# Reshaping a helical minibinder against Aste57867_12867

The starting design was a 79-residue helical minibinder set against Aste57867_12867, a protein from Aphanomyces stellatus, or possibly one domain of it.

Target: MATIKAGSVHTYSTRSFLASAYWKPRNIVLTSTGELLWFKDNRIKKSLDLRTCGMDALEVMPWAAMQTATGPPWRLALTTPATGRVFLAFNFESDMDAWIVAFSRILGSNDRCKDRVQRVGNNEAPPSNIVC

Starting binder: MSASEERQRKFEEFMELFTELLREFRKRFPENPDADERERDEYRDKIYSLFNEFLESVKNGEDSDDVIEKMKELLKELR

The two are predicted to dock like this:
């Protein structure tokens, strides 16, 4: 398992006991296996499995995230069936741009993999051995 | 050409255009300028809007040719 991209971002959080929303800084890692991992104090705090997600999981400068005036201005959303809509924010536009490209390559690759699986016939080994 | 191969070709073209748009945008508007930010903001908004339009076309199963052509025209404006 290799790292595709790592960096610092802010993650949008709503805490019920605070009755407020805020952005928290986190280190994140996108792995070659399609996992997005959040770290705090060198421990994994959260993970998303992007292997079942395609390009439609990603939004750039989403309207909902733009409704908060505070926090880093450059924002993305990722939507997965398991976690719903998760927001990321960046202080620098160039950081967000680099992450957009990295996510798009993984998510686009997942879309291509889905197409190739549909082409595999019954005379092959189980689909689990398909390299994507 | 199959429908799957055509979608892959369009995705690859989209990624090439998007990456080039970002490169030309950054070259024309280095990240730390103080002058006339309105033009910079307009181009940035167009780039991100086109990215989201492409995603919407994929979500809706729609043809992305219009979005790709808009990206090509915007790239000509930035160069």
């Amino acid at each position: 398992m290799a790292t595709i991209k790592a960096g610092s971002v802010h993650t949008y959080s709503t805490r019920s006991f605070l009755a407020s929303a805020y952005w928290k800084p986190r280190n994140i890692v996108l792995t070659s296996t399609g996992e997005l991992l959040w770290f705090k104090d060198n421990r994994i705090k959260k993970s998303l499995d992007l292997r079942t997600c395609g390009m439609d999981a990603l939004e750039v400068m989403p309207w909902a995230a733009m409704q908060t005036a505070t926090g880093p201005p450059w924002r993305l959303a990722l939507t997965t069936p398991a976690t719903g809509r998760v927001f990321l924010a960046f202080n620098f536009e160039s950081d967000m741009d680099a992450w957009i490209v990295a996510f798009s390559r993984i998510l686009g690759s997942n879309d291509r993999c889905k197409d190739r699986v549909q082409r595999v016939g019954n005379n092959e080994a189980p689909p689990s051995n398909i390299v994507c | 050409m199959s429908a799957s191969e055509e979608r892959q070709r369009k995705f690859e073209e989209f990624m090439e255009l998007f990456t080039e748009l970002l490169r030309e945008f950054r070259k024309r508007f280095p990240e730390n300028p103080d002058a006339d930010e309105r033009e910079r903001d307009e181009y940035r908004d167009k780039i991100y809007s086109l990215f989201n339009e492409f995603l919407e076309s994929v979500k809706n199963g729609e043809d992305s040719d219009d979005v790709i052509e808009k990206m090509k025209e915007l790239l000509k404006e930035l160069r």

The binder's first helix ran along the target from Asp115 to Glu93, while its second covered the target's Met55, Val60 and Trp74. All structures and binding effects here were computed, and none should be taken as an experimental result. Each variant was built on the best design so far, called the parent.

## 1. F51E

Binder Phe51 lay against the target's Met55, Leu58, Val60 and Ile100. With F51E, predicted affinity decreased sharply. No reliable pose emerged, probably because burying a carboxylate among hydrophobic side chains costs it its water.

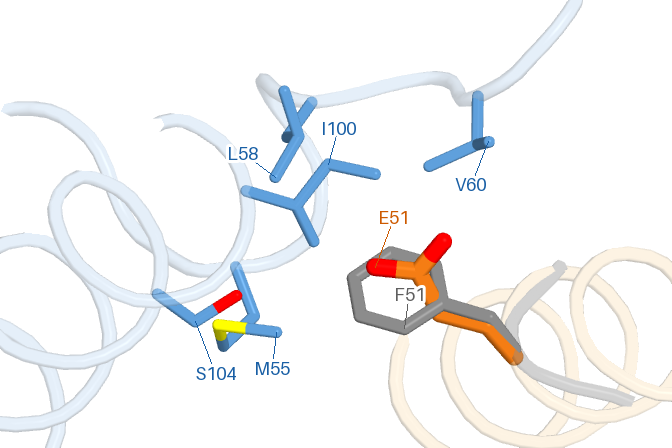
F51E overlaid on the parent's pose near target Met55, Leu58, Val60 and Ile100, with the old side chain gray, the new orange and the target blue. These views use one predicted model apiece and draw its polar contacts as dashes; the discussion ignores those that don't recur across predictions.

## 2. T19W, L22H, E31D, Y48M

Thr19 grazed target Val101, Leu22 met Asp97, and Glu31 hydrogen-bonded to Ser94. Tyr48 covered target Val60 and Met96 and bonded to Glu93 and Asp97. Together, these changes were expected to hurt badly. The pose became uncertain; losing tyrosine's hydroxyl was one possible cause.

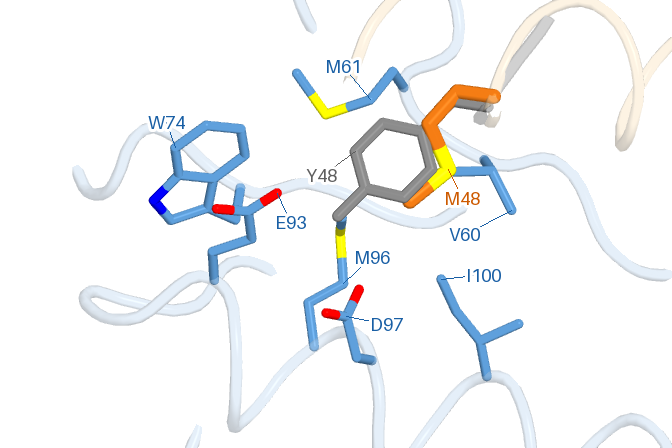
Y48M overlaid on the parent's pose near target Val60, Glu93, Met96 and Asp97.

## 3. Q8H

Gln8 rested against target Arg112. The modelled interaction got stronger with histidine, and this variant became the parent. His8 kept the packing and added a hydrogen bond to Arg112, likely because a neutral imidazole offers both a flat face and an acceptor nitrogen.

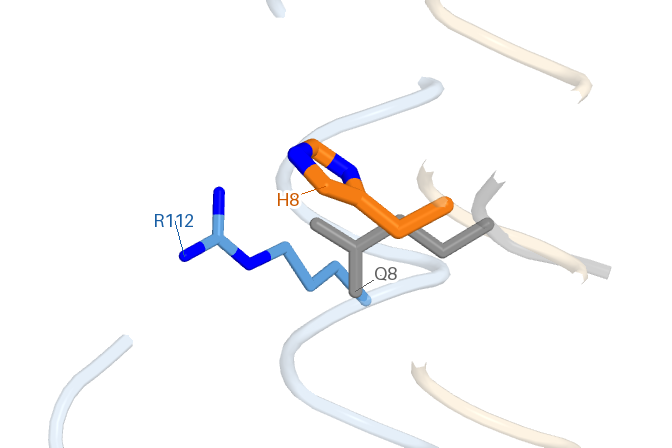
Q8H beside target Arg112.

## 4. R7H, L22K, Y48L, L55I

Arg7 formed a salt bridge with target Asp115, Leu22 touched Asp97, Tyr48 bonded to Glu93 and Asp97, and Leu55 met target Met55. Predicted affinity decreased. Lys22 paired with Glu93 and Asp97, but His7 lost contact and Leu48 kept only Val60, losses that may have outweighed the gain.

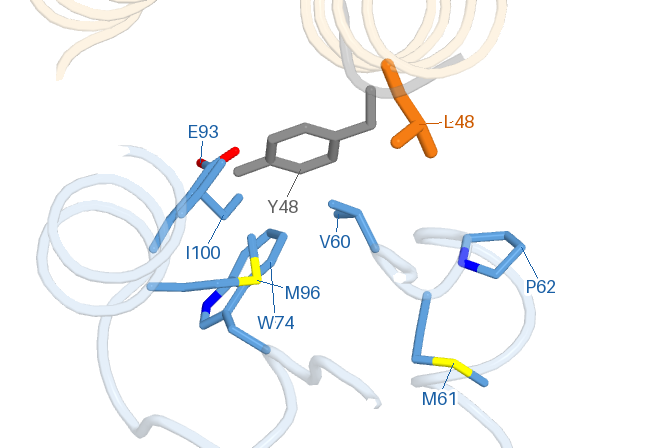
Y48L near target Val60, Trp74, Glu93 and Met96.

## 5. F11M, F18E, R26Y, F51L

Phe11 sat on target Met55 and Gly108, Phe18 on Ile100 and Val101, and Phe51 in its hydrophobic patch; Arg26 paired with Glu93 and Asp97. The modelled interaction got weaker. Tyr26 hydrogen-bonded to both acids and Glu18 to target Ser104, but Leu51 scarcely reached Ile100. Polar bonds apparently could not replace the aromatic packing.

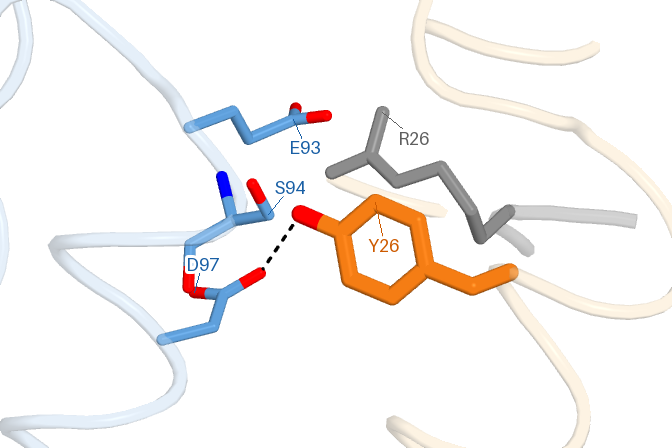
R26Y beside target Glu93, Ser94 and Asp97.

## 6. F18W, E31L, R44K, F51L

Phe18 and Phe51 shared target Ile100, Glu31 bonded to Ser94, and Arg44 lay on Trp74 while pairing with Glu93. Predicted affinity fell steeply. With no dependable pose, the cause stayed unclear, though reshaping two neighbouring aromatics could have spoiled their fit.

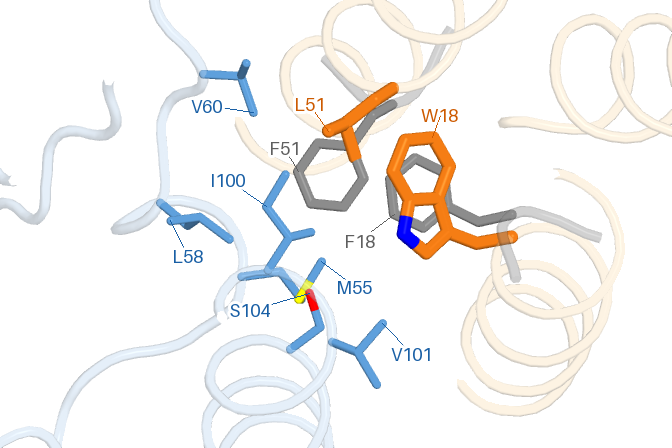
F51L and F18W near target Met55, Val60, Ile100 and Val101.

## 7. F25I

Phe25 only brushed target Glu93. Isoleucine here was expected to hurt. Ile25 made no lasting target contact, and binder Arg26 lost its bridge to Glu93, suggesting that the ring had helped position its neighbour.

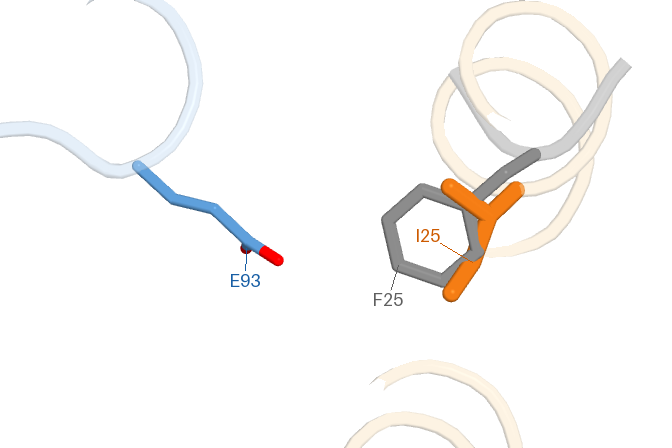
F25I near target Glu93.

## 8. F11M, R26Y, F51V, N52M

Phe11 and Phe51 flanked target Met55, Arg26 paired with Glu93 and Asp97, and Asn52 bonded to the backbone of Val60. The modelled interaction got much weaker. Tyr26 still bonded to Asp97, but Met52 gave up the backbone bond and Val51 hardly reached Val60, probably leaving the patch underfilled.

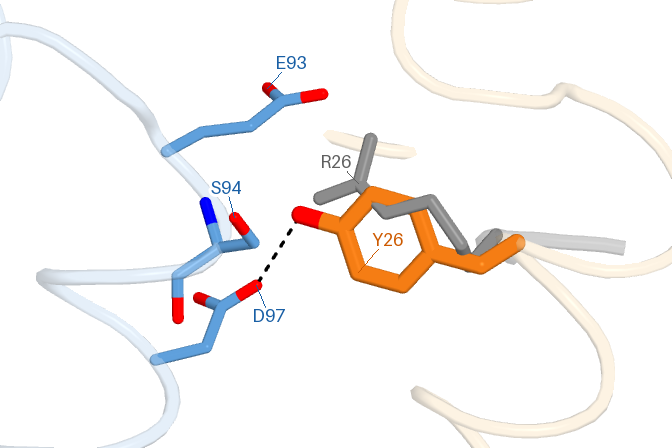
R26Y with target Glu93, Ser94 and Asp97.

## 9. S4A, F25L, E31D, F51R

Ser4 and Phe25 lightly touched target Asp115 and Glu93, Glu31 bonded to Ser94, and Phe51 filled its patch. A large decrease in predicted affinity followed. Arg51 merely skimmed the patch, and binder Arg26 lost both salt bridges. Positive charge seemed no more welcome at 51 than negative, although the other changes could have contributed.

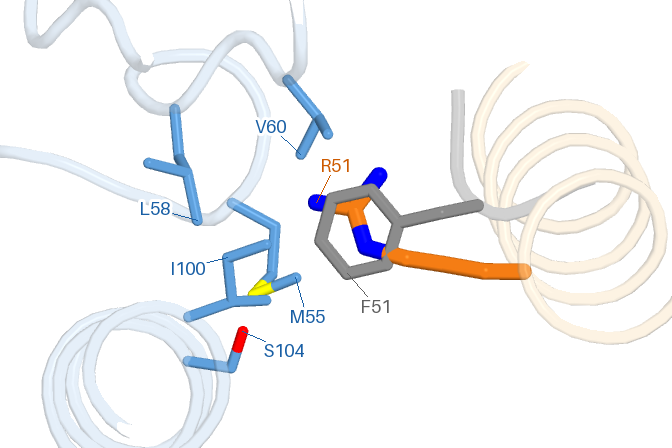
F51R near target Met55, Leu58, Val60 and Ile100.

## 10. S4A, M15I, L22I, L55V

Ser4 grazed target Asp115, Met15 lay on Val101 and Ser104, Leu22 on Asp97, and Leu55 on target Met55. Predicted affinity held level, so the parent stayed. Ile15 lost Val101, while Ala4 settled against Asp115 and Val55 added target Asp56; these shifts may have cancelled out.

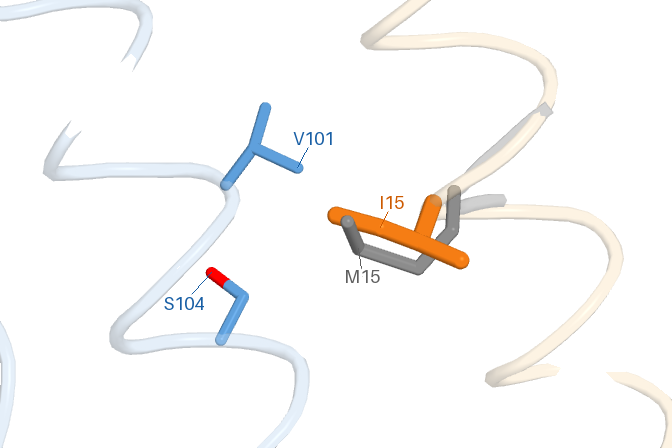
M15I beside target Val101 and Ser104.

## 11. S4L, R7L, F11L, F51Y

Ser4 and Arg7 faced target Asp115, while Phe11 and Phe51 bracketed Met55. This set was expected to hurt greatly. Tyr51 bonded to target Ser104 and Leu4 reached Arg119, but Leu7 lost the salt bridge and Leu11 made only glancing contacts. That end of the first helix may have lost its grip.

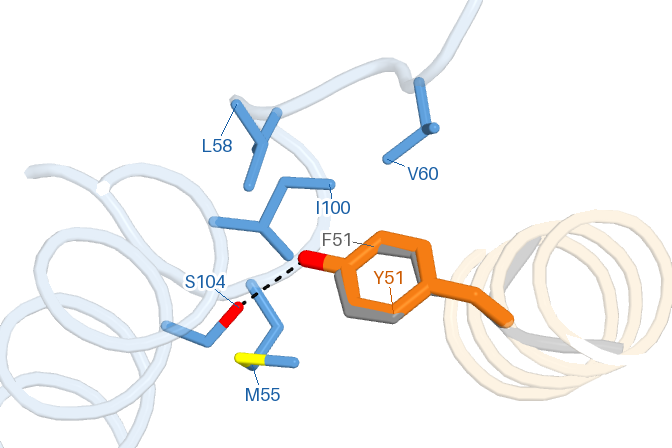
F51Y near target Leu58, Val60, Ile100 and Ser104.

## 12. F54Y

Phe54 had no persistent contact with the target. Tyrosine left the modelled interaction about the same and was not kept. It touched target Met55, a contact apparently too peripheral to matter.

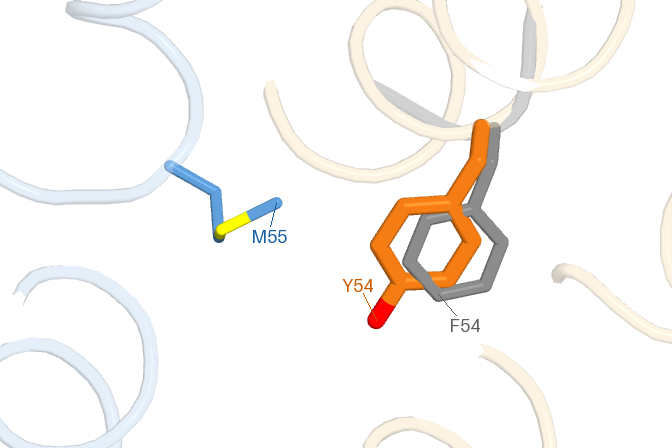
F54Y beside target Met55.

## 13. S4A, T19E, L55V, G61R

Ser4 and Thr19 grazed target Asp115 and Val101, Leu55 met target Met55, and Gly61 made no steady contact. Predicted affinity increased, and all four changes passed into the new parent.

Glu19 lay against Val101 and formed a salt bridge with target Arg105. Ala4 packed against Asp115, Val55 added Asp56, and Arg61 stayed clear. Binder Phe54 and Val58 also reached Met55, and Arg40 paired with Glu93. Since S4A and L55V had appeared in a neutral variant, Glu19 was a plausible contributor, though it was never tested alone.

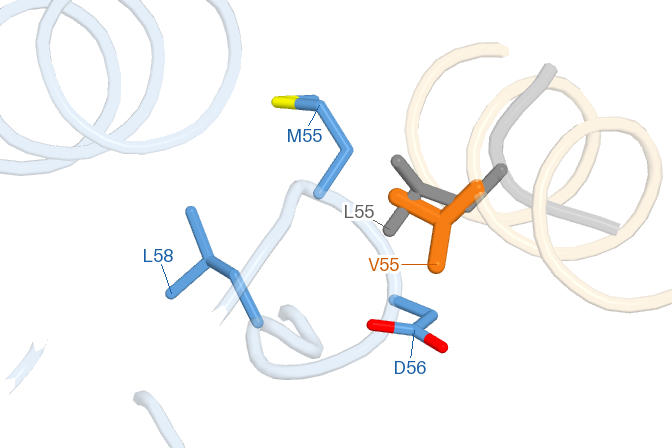
L55V beside target Met55, Asp56 and Leu58.

## 14. Y48H

Tyr48 covered target Val60, Trp74 and Met96 and bonded to Asp97. Predicted affinity barely moved, and the parent remained. His48 lost Trp74 and Met96 but kept Val60 and the Asp97 bond, suggesting that a smaller polar ring could do the essential job.

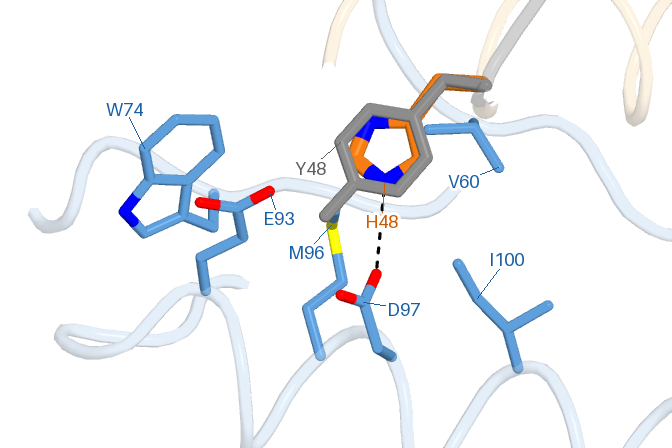
Y48H near target Val60, Glu93 and Asp97.

## 15. A4H, E12D, E19V, F51Y

Ala4 touched target Asp115, Glu12 had no steady partner, Glu19 paired with Arg105, and Phe51 occupied its patch. The set was expected neither to help nor to hurt, and was dropped. Val19 lost the salt bridge, but Asp12 gained one with target Arg112, perhaps compensating. Tyr51 filled the patch and bonded to Ser104, so tyrosine alone probably did not explain variant 11.

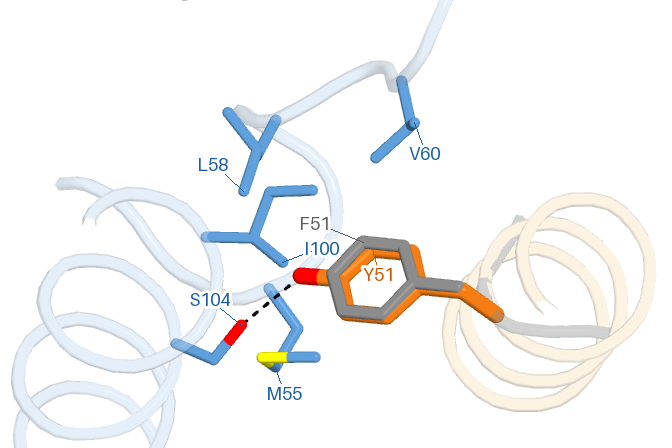
F51Y with target Met55, Val60, Ile100 and Ser104.

## 16. A4V

Ala4 rested on target Asp115. With valine, the modelled interaction was essentially unchanged, and alanine stayed. Val4 made the same contact, so extra bulk seemed to add nothing at this edge.

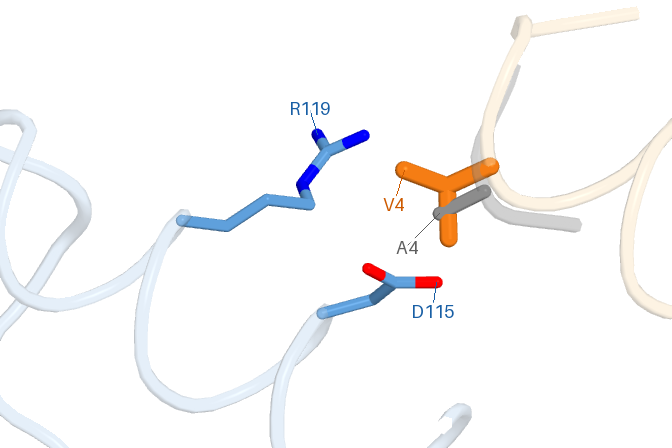
A4V near target Asp115 and Arg119.

## 17. E6I, L22T, E37P, D66P

Of these four residues, only Leu22 steadily touched the target, at Asp97. Predicted affinity stayed much the same, leaving the parent in place. Thr22 kept that contact and the others remained off the interface, which probably explained the tolerance.

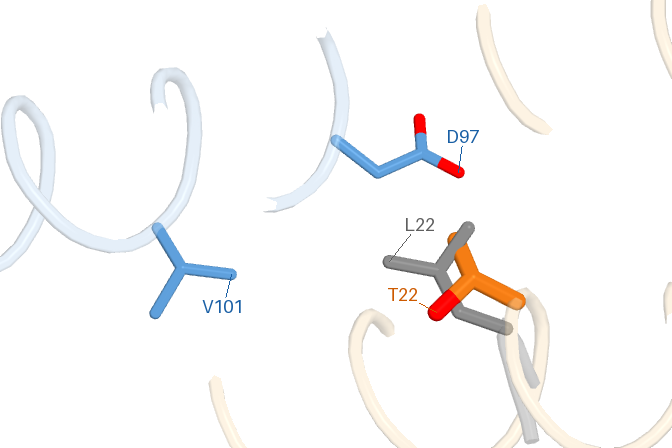
L22T beside target Asp97 and Val101.

## 18. A4N, E12Y, L22Y, V55D

Ala4 touched target Asp115, Glu12 had no regular partner, Leu22 met Asp97, and Val55 lay on target Met55 and Asp56. The modelled interaction weakened drastically. No trustworthy pose remained. Binder Asp55 may have repelled target Asp56, or Tyr22 may have crowded the interface.

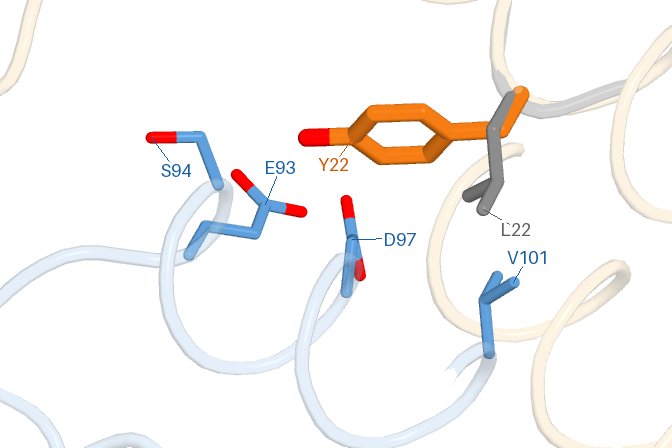
L22Y overlaid on the parent's pose near target Glu93, Ser94, Asp97 and Val101.

## 19. F11L, L22M, R44L, K59I

Phe11 covered target Met55 and Gly108, Leu22 met Asp97, Arg44 engaged Trp74 and Glu93, and Lys59 touched Asp56. Predicted affinity decreased greatly. The complex could not be placed with confidence, plausibly because a ring and two positive charges facing target acids had gone at once.

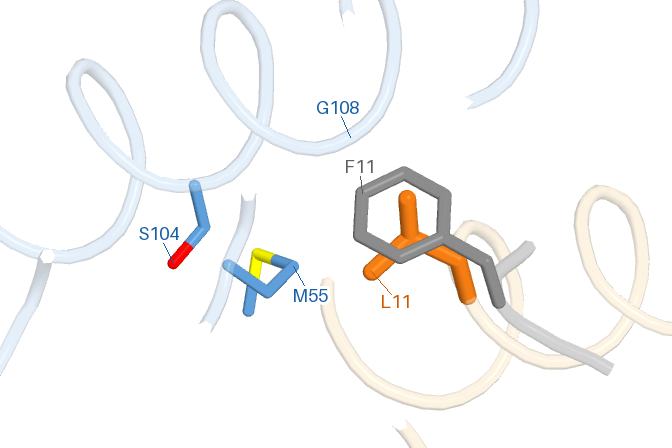
F11L overlaid on the parent's pose near target Met55, Ser104 and Gly108.

## The best design and what the target favored

Variant 13 was the best overall, carrying S4A, Q8H, T19E, L55V and G61R. Its interface was modelled with confidence, and its predicted affinity was far above the starting design's.

Final binder: MSAAEERHRKFEEFMELFEELLREFRKRFPENPDADERERDEYRDKIYSLFNEFVESVKNREDSDDVIEKMKELLKELR

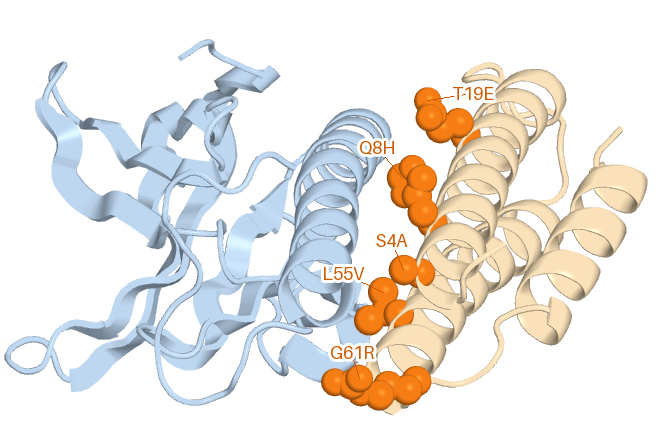
The final complex, with the target pale blue, the binder pale orange and side chains that differ from the start as orange spheres.

The predictions favored an aromatic ring at binder position 51, over target Met55, Leu58, Val60 and Ile100. They also favored keeping Phe11 and Phe18, although those were only changed in combination, and the supporting Phe25. Position 48 suited a polar ring, tyrosine or histidine, able to bond to target Asp97.

Around this core, the predictions favored complementary polar groups: binder Arg7 facing Asp115, Arg26 facing Asp97, Arg40 and Arg44 facing Glu93, His8 against Arg112, and possibly Glu19 against Arg105. Position 4 was permissive, while 22 accepted leucine, isoleucine or threonine, and 55 leucine or valine. The things to avoid, by these predictions, were charged or smaller aliphatic side chains at 51 and, less certainly, bulky rings at 22 or an acid at 55.